Mutating a helical minibinder against a DUF1573 protein

The starting design was an 85-residue minibinder that laid two helices against a DUF1573 domain-containing protein from Flavobacteriia. All structures and binding outcomes described here were computed, and none was measured.

Target sequence: MKKLIRTLLVGCLLVSFSCKKKDENAISNSEMQNEAKPYVESEVGKTKVEFDRLVHNFGKIEQGEVVETTFHIKNVGDNDLYILDAHGSCGCTVPQVEKDVVKPGDSTPINVKFDSNGKKGDLTKTINIRCNTENAIEQVKIKVSIKAK

Starting binder sequence: DIERLEYQIALIKEIWHIIQDRIQELQELIEEASPEDREYYQNELREAKEADEKAYELELAIRVRLHLARARSNLQRIVEEEENQ

On the binder's first helix, Trp16 rested on the target's strand residues Asp85, His87 and Arg130, with binder Lys13, His17 and Asp21 making polar contacts alongside. The second helix met target Arg130 through Asp52 and Tyr56, ran past the target's Leu84, Tyr82 and Val44, and formed salt bridges to target Asp100 through Arg63 and Arg70. Each round mutated the best design so far, called the parent.

Round 1 made E57P/E59Q in the second helix, where Glu57 grazed target Val40 and Glu59 leaned on target Leu84. The pair was predicted to boost binding greatly and became the parent. Gln59 kept the Leu84 contact and hydrogen-bonded to target Arg130, while Pro57 still only brushed Val40. The binder shifted, bringing its Trp16 against target Ala86 and Asn128. The new bond may have helped, as may a proline-induced adjustment of the helix, but the two cannot be separated.

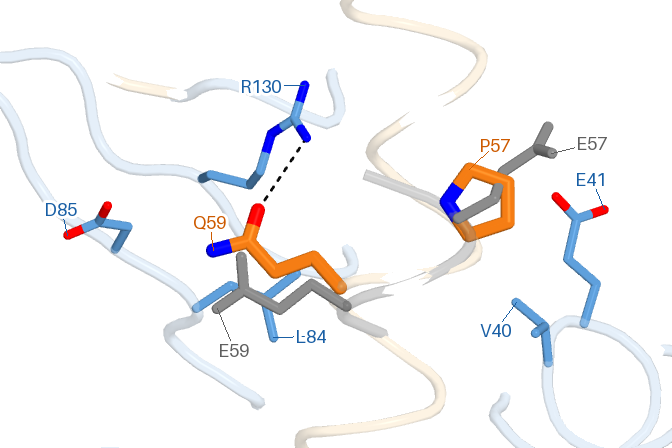
E57P/E59Q near target Val40, Leu84 and Arg130, with old side chains in gray, new ones in orange and target residues in blue. These views use one predicted model apiece and draw its polar contacts as dashes; the text counts only contacts that most of the models share.

Round 2 tried I19L/R63Y. Binder Ile19 touched target Ile5, and Arg63 lay against target Leu84 while pairing with Asp100. The mutations were predicted to be tolerated, without a gain, so the parent stayed. Leu19 had no lasting contact, but Tyr63 met target Tyr82 and Leu84 and hydrogen-bonded to Asp100, perhaps an even exchange.

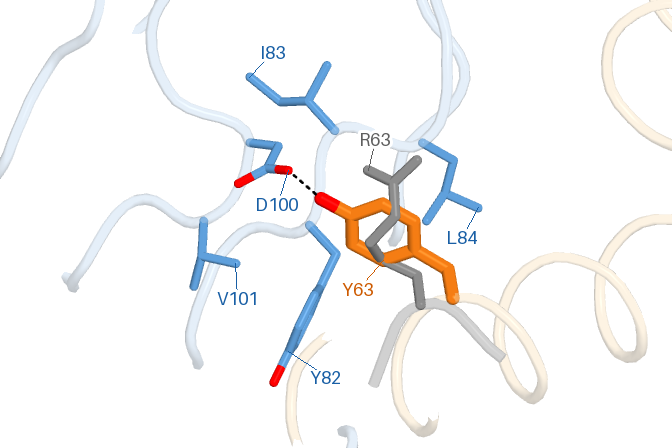
R63Y beside target Tyr82, Leu84 and Asp100.

In round 3, W16R/D52E replaced the tryptophan spread over target Asp85, Ala86, His87, Asn128 and Arg130, and the aspartate that held Arg130 by a salt bridge and a backbone hydrogen bond. The predicted effect was strongly negative. No reliable placement of the binder emerged, so new contacts could not be read. Putting a positive charge in place of a broad ring beside a target arginine was a plausible cause, though the longer acid at binder position 52 may have contributed.

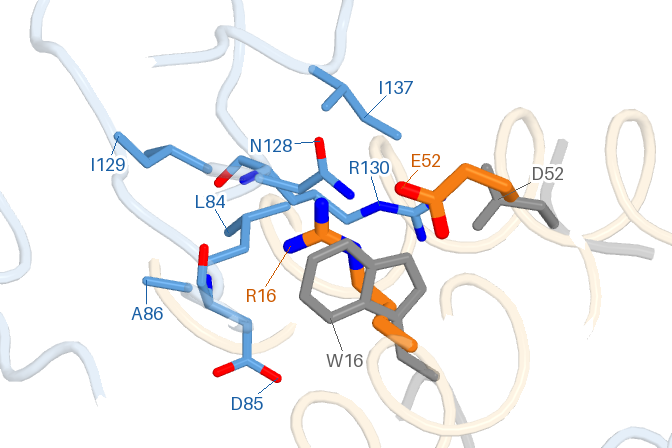
W16R/D52E laid onto the parent's pose, near target Asp85, Asn128 and Arg130.

Round 4 combined I15M/R63E. Binder Ile15 touched target Leu8, and Arg63 contacted target Leu84 and Asp100. This variant came out behind in the prediction. Met15 reached target Leu8, Leu9 and Cys12, but Glu63 placed a negative charge close to Asp100. Repulsion between the acids probably outweighed any added packing.

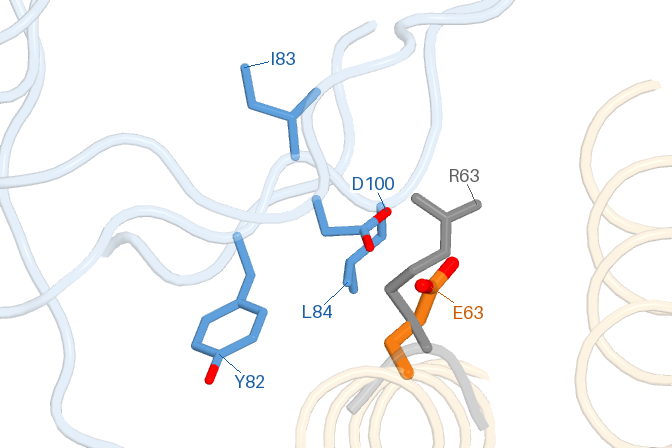
R63E with target Tyr82, Leu84 and Asp100.

Round 5 made the single mutation A55T, at a second-helix alanine that only skimmed target Leu9 and Arg130. It was predicted to stabilize the complex and was carried forward. Thr55 hydrogen-bonded to Arg130, and as the pose adjusted, binder Trp16 reached target Ile137 and binder Gln59 bonded to the backbone of target Leu84. The small hydroxyl side chain apparently gave the arginine a partner that alanine could not supply.

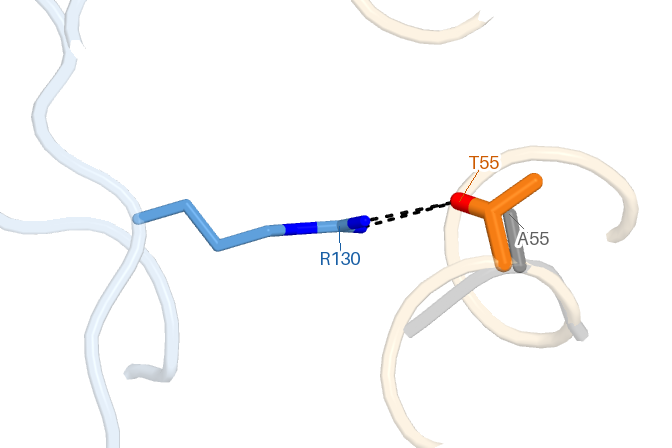
A55T and target Arg130, with the old binder laid onto the new pose.

Round 6 reversed a first-helix charge with R22E, where Arg22 had no persistent contact with the target. The predicted effect was neutral, and the parent was kept. Glu22 formed a salt bridge with target Arg6. Such pairs often yield little when water competes for both charges, which may have been the case here.

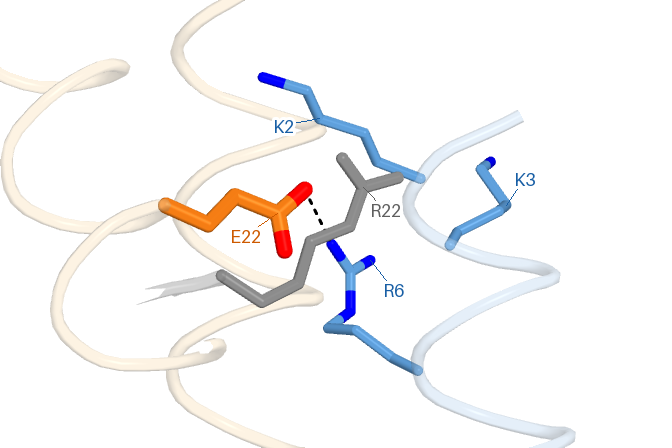
R22E near target Lys2, Lys3 and Arg6.

Round 7 introduced H17N/D52Q. Binder His17 hydrogen-bonded to target Asp85 and lay against His87, while Asp52 paired with target Arg130. The mutations were predicted to diminish binding. Neither new amide held a steady contact, and in the shifted pose binder Glu53 paired with Arg130 while Trp16 lost target Ala86 and Asn128. Removing the charge at position 52 may have unseated this region, although either mutation could have been responsible.

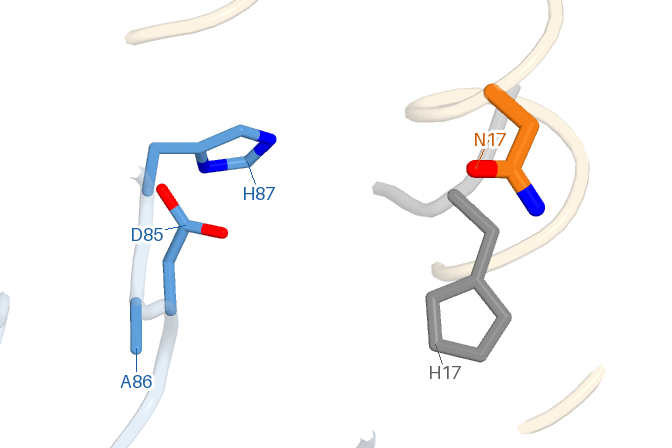
H17N beside target Asp85, Ala86 and His87.

In round 8, W16K/R65V changed the tryptophan on the target's strands and an arginine resting on Tyr39 in a target helix. The variant fell far behind in the prediction. The binder adopted a different pose, with Lys16 scarcely reaching target Asp85 and Val65 making no stable contact. As in round 3, a flexible cation seemed a poor substitute for the ring, though again a second mutation clouded the comparison.

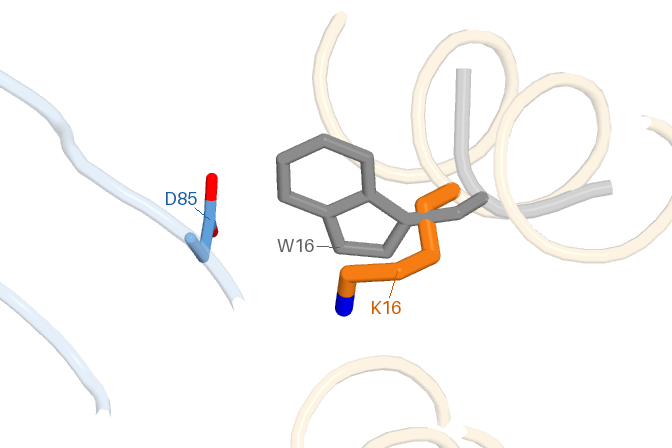
W16K and target Asp85, with the old binder laid onto the new pose.

Round 9 tested H17N/V64I, altering the histidine on target Asp85 and His87 and a valine against target Val44 and Tyr82. The predicted effect was negative. Ile64 kept the valine's partners, whereas Asn17 retained only His87. Binder Gln59 lost its bond to the target backbone, and binder His67 left Tyr82. The asparagine or the bulkier isoleucine could have nudged the helices out of place.

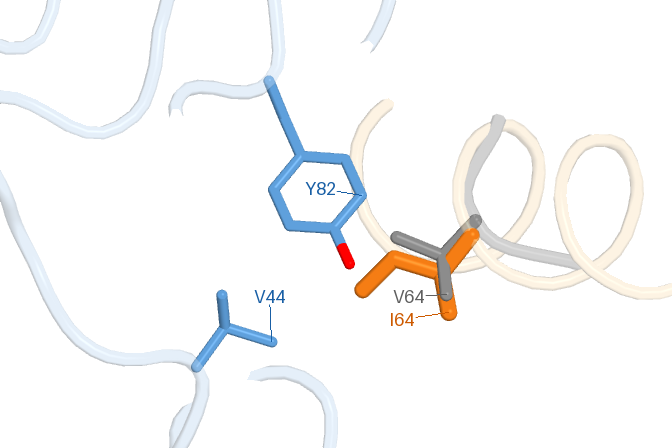
V64I by target Val44 and Tyr82, with the old binder laid onto the new pose.

Round 10 made W16I alone, at the ring covering target Asp85 through His87, Asn128, Arg130 and Ile137. It was predicted to be severely damaging. Ile16 touched only Arg130, and hydrogen bonds from binder Gln20 to Asn128 and from binder Asp52 to Arg130 disappeared. This isolated position 16 and suggested that a hydrophobic side chain was not enough without the reach and flat face of tryptophan.

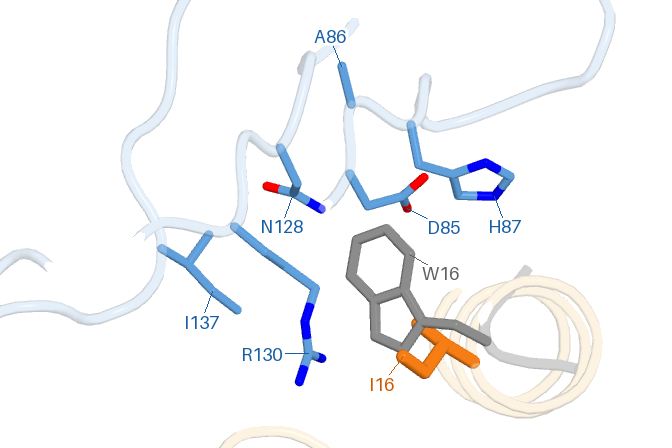
W16I among target Asp85, His87, Asn128, Arg130 and Ile137.

Round 11 turned to the second helix with Y56L/L60F. Tyr56 sat against target Leu84, Arg130 and Ala136, and Leu60 against target Val44, Tyr82 and Leu84. The pair was predicted to destabilize the complex. Leu56 no longer reached Leu84, Phe60 added target Asn132, and binder Arg63 parted from target Asp100. Moving the aromatic bulk one turn along the helix may have spoiled the fit around Leu84.

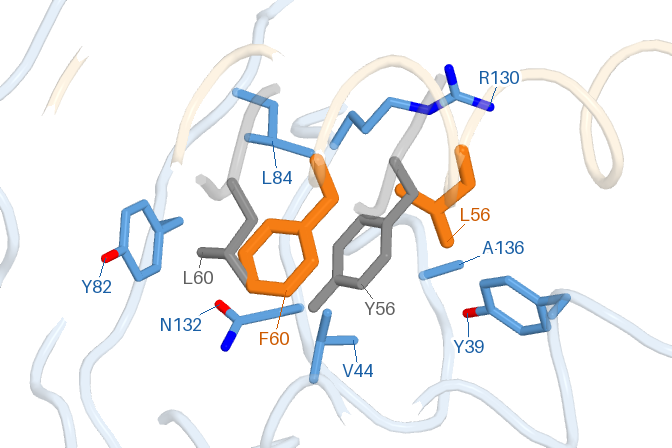
Y56L/L60F with target Val44, Tyr82, Leu84, Arg130, Asn132 and Ala136.

Round 12 used W16M to place a long, flexible side chain where tryptophan spanned the target's strands. It was predicted to diminish binding sharply. Met16 kept only target Asp85 and Arg130, and binder Gln20 again lost its bond to target Asn128. Flexibility evidently could not make up for the missing ring surface.

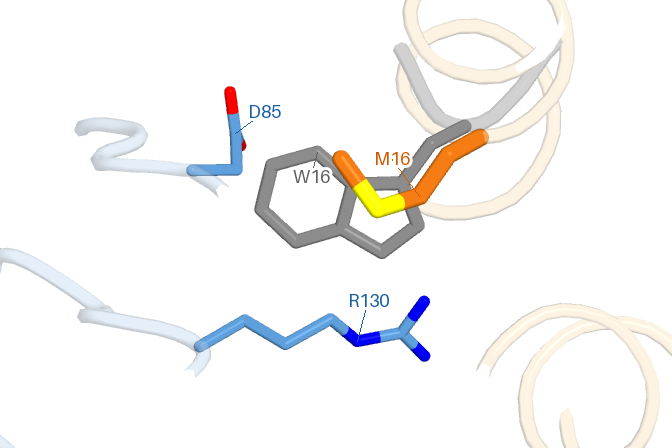
W16M near target Asp85 and Arg130, with the old binder laid onto the new pose.

In round 13, H17N/Y56F changed the histidine bonded to target Asp85 and the tyrosine touching target Leu84, Arg130 and Ala136. The prediction put this variant far behind the parent. Asn17 made only glancing contacts, Phe56 lost Ala136, and binder Trp16 slipped off target Asn128 and Ile137. Every variant carrying H17N had fared poorly, which cast suspicion on it, but it was never tested alone. The larger drop here hinted that the tyrosine hydroxyl also mattered.

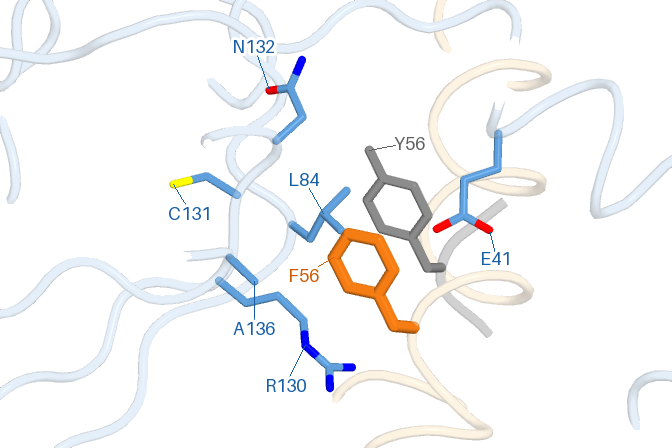
Y56F beside target Leu84, Arg130, Cys131 and Ala136.

Round 14 paired R46W/L60M. Binder Arg46 had no regular partner on the target, and Leu60 nestled against target Val44, Tyr82 and Leu84. The variant came out level in the prediction and was not adopted. Trp46 found no partner either, while Met60 preserved the leucine's contacts and added target Asn132. Position 60 thus seemed to accept another nonaromatic hydrophobic side chain.

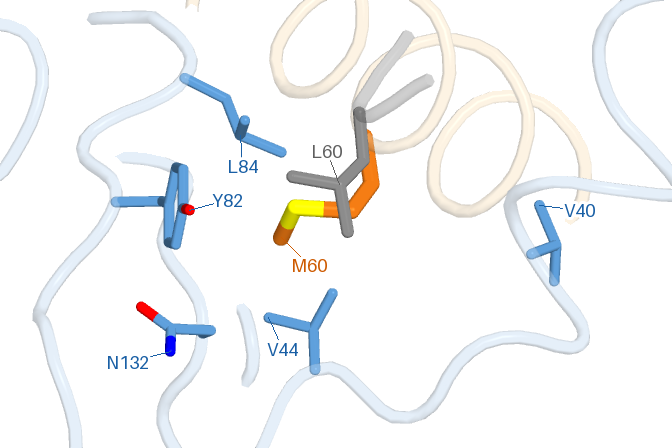
L60M among target Val44, Tyr82, Leu84 and Asn132.

Round 15 made D21R/R65F, where Asp21 hydrogen-bonded to target His87 and Arg65 rested on target Tyr39. The pair was predicted to be tolerated, leaving the parent in place. Arg21 only brushed His87 and Phe65 had no lasting contact, while binder His17 bonded to the backbone of target Ala86 and binder Gln24 met target Ser89. The lost contacts were presumably either minor or offset by these gains.

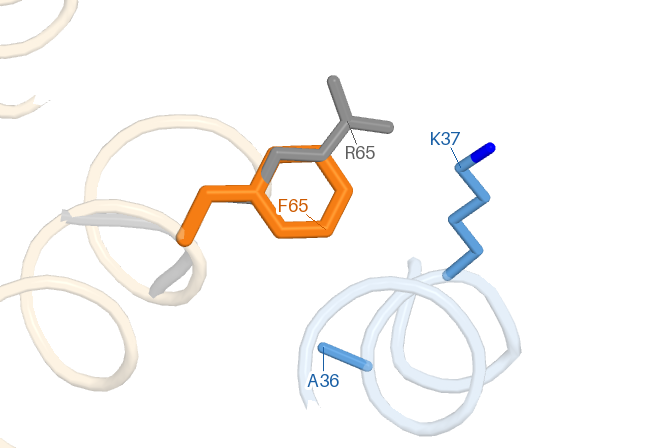
R65F near target Ala36 and Lys37, with the old binder laid onto the new pose.

Round 16 applied H17S alone to the histidine contacting target Asp85 and His87. Predicted binding was essentially unchanged, and the parent stayed. Ser17 hardly touched His87, and the shifted binder traded the salt bridge between its Arg63 and target Asp100 for one between its Arg70 and target Glu98. The histidine's hydrogen bond therefore looked dispensable, and its loss alone could not explain the H17N variants.

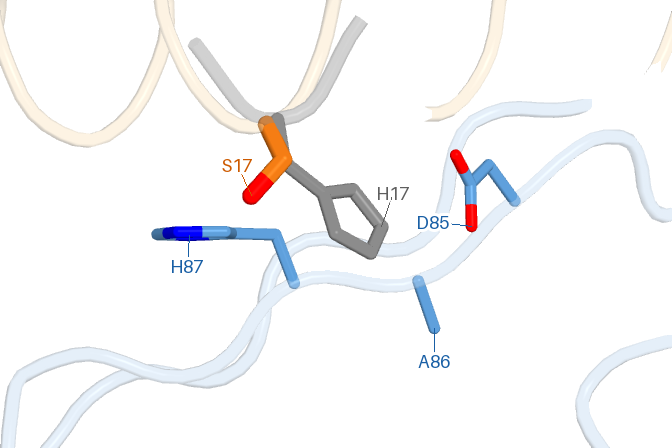
H17S with target Asp85, Ala86 and His87.

Round 17 brought I9M/R63G. Binder Ile9 had no steady hold on the target, while Arg63 lay on target Leu84 and paired with Asp100. The mutations were predicted to be advantageous and were kept. The pose shifted, with Met9 just grazing Leu84 and Gly63 lightly touching target Tyr82 and Leu84. These sparse contacts did not explain the gain, and neither mutation could be credited alone.

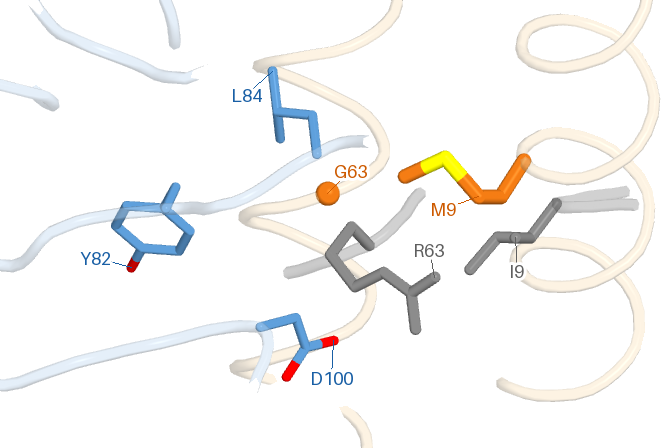
I9M/R63G near target Tyr82, Leu84 and Asp100.

That variant was the best design overall. It carried I9M/A55T/E57P/E59Q/R63G, came out far ahead of the starting design in the prediction, and had a confidently modelled interface.

Final binder sequence: DIERLEYQMALIKEIWHIIQDRIQELQELIEEASPEDREYYQNELREAKEADEKTYPLQLAIGVRLHLARARSNLQRIVEEEENQ

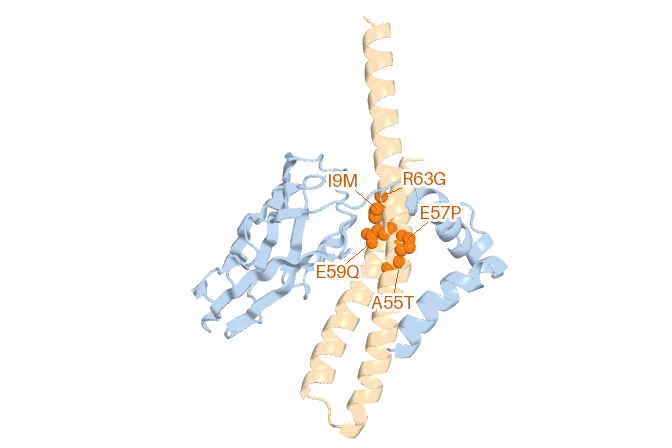
The whole final complex, with the target in pale blue, the binder in pale orange and side chains that differ from the start as orange spheres.

Above all, the predictions favored tryptophan at binder position 16, spread across the target's strands from Asp85 and His87 to Asn128, Arg130 and Ile137. They also favored surrounding target Arg130 with an aspartate at binder position 52, a tyrosine at 56 and neutral hydrogen-bonding side chains, threonine at 55 and glutamine at 59, the latter gained together with proline at 57. The target's patch of Val44, Tyr82 and Leu84 was suited by moderately sized hydrophobic residues, leucine or methionine at binder position 60 and valine at 64.

The predictions were more permissive at binder positions 21, 22, 46 and 65, accepted histidine or serine at 17, and required no salt bridge from 63, where glycine accompanied Met9 in the best design. They argued most clearly against replacing binder Trp16. On the weaker evidence of paired mutations, they also disfavored asparagine at 17, substitutions for binder Asp52 or Tyr56, and an acid at 63 facing target Asp100.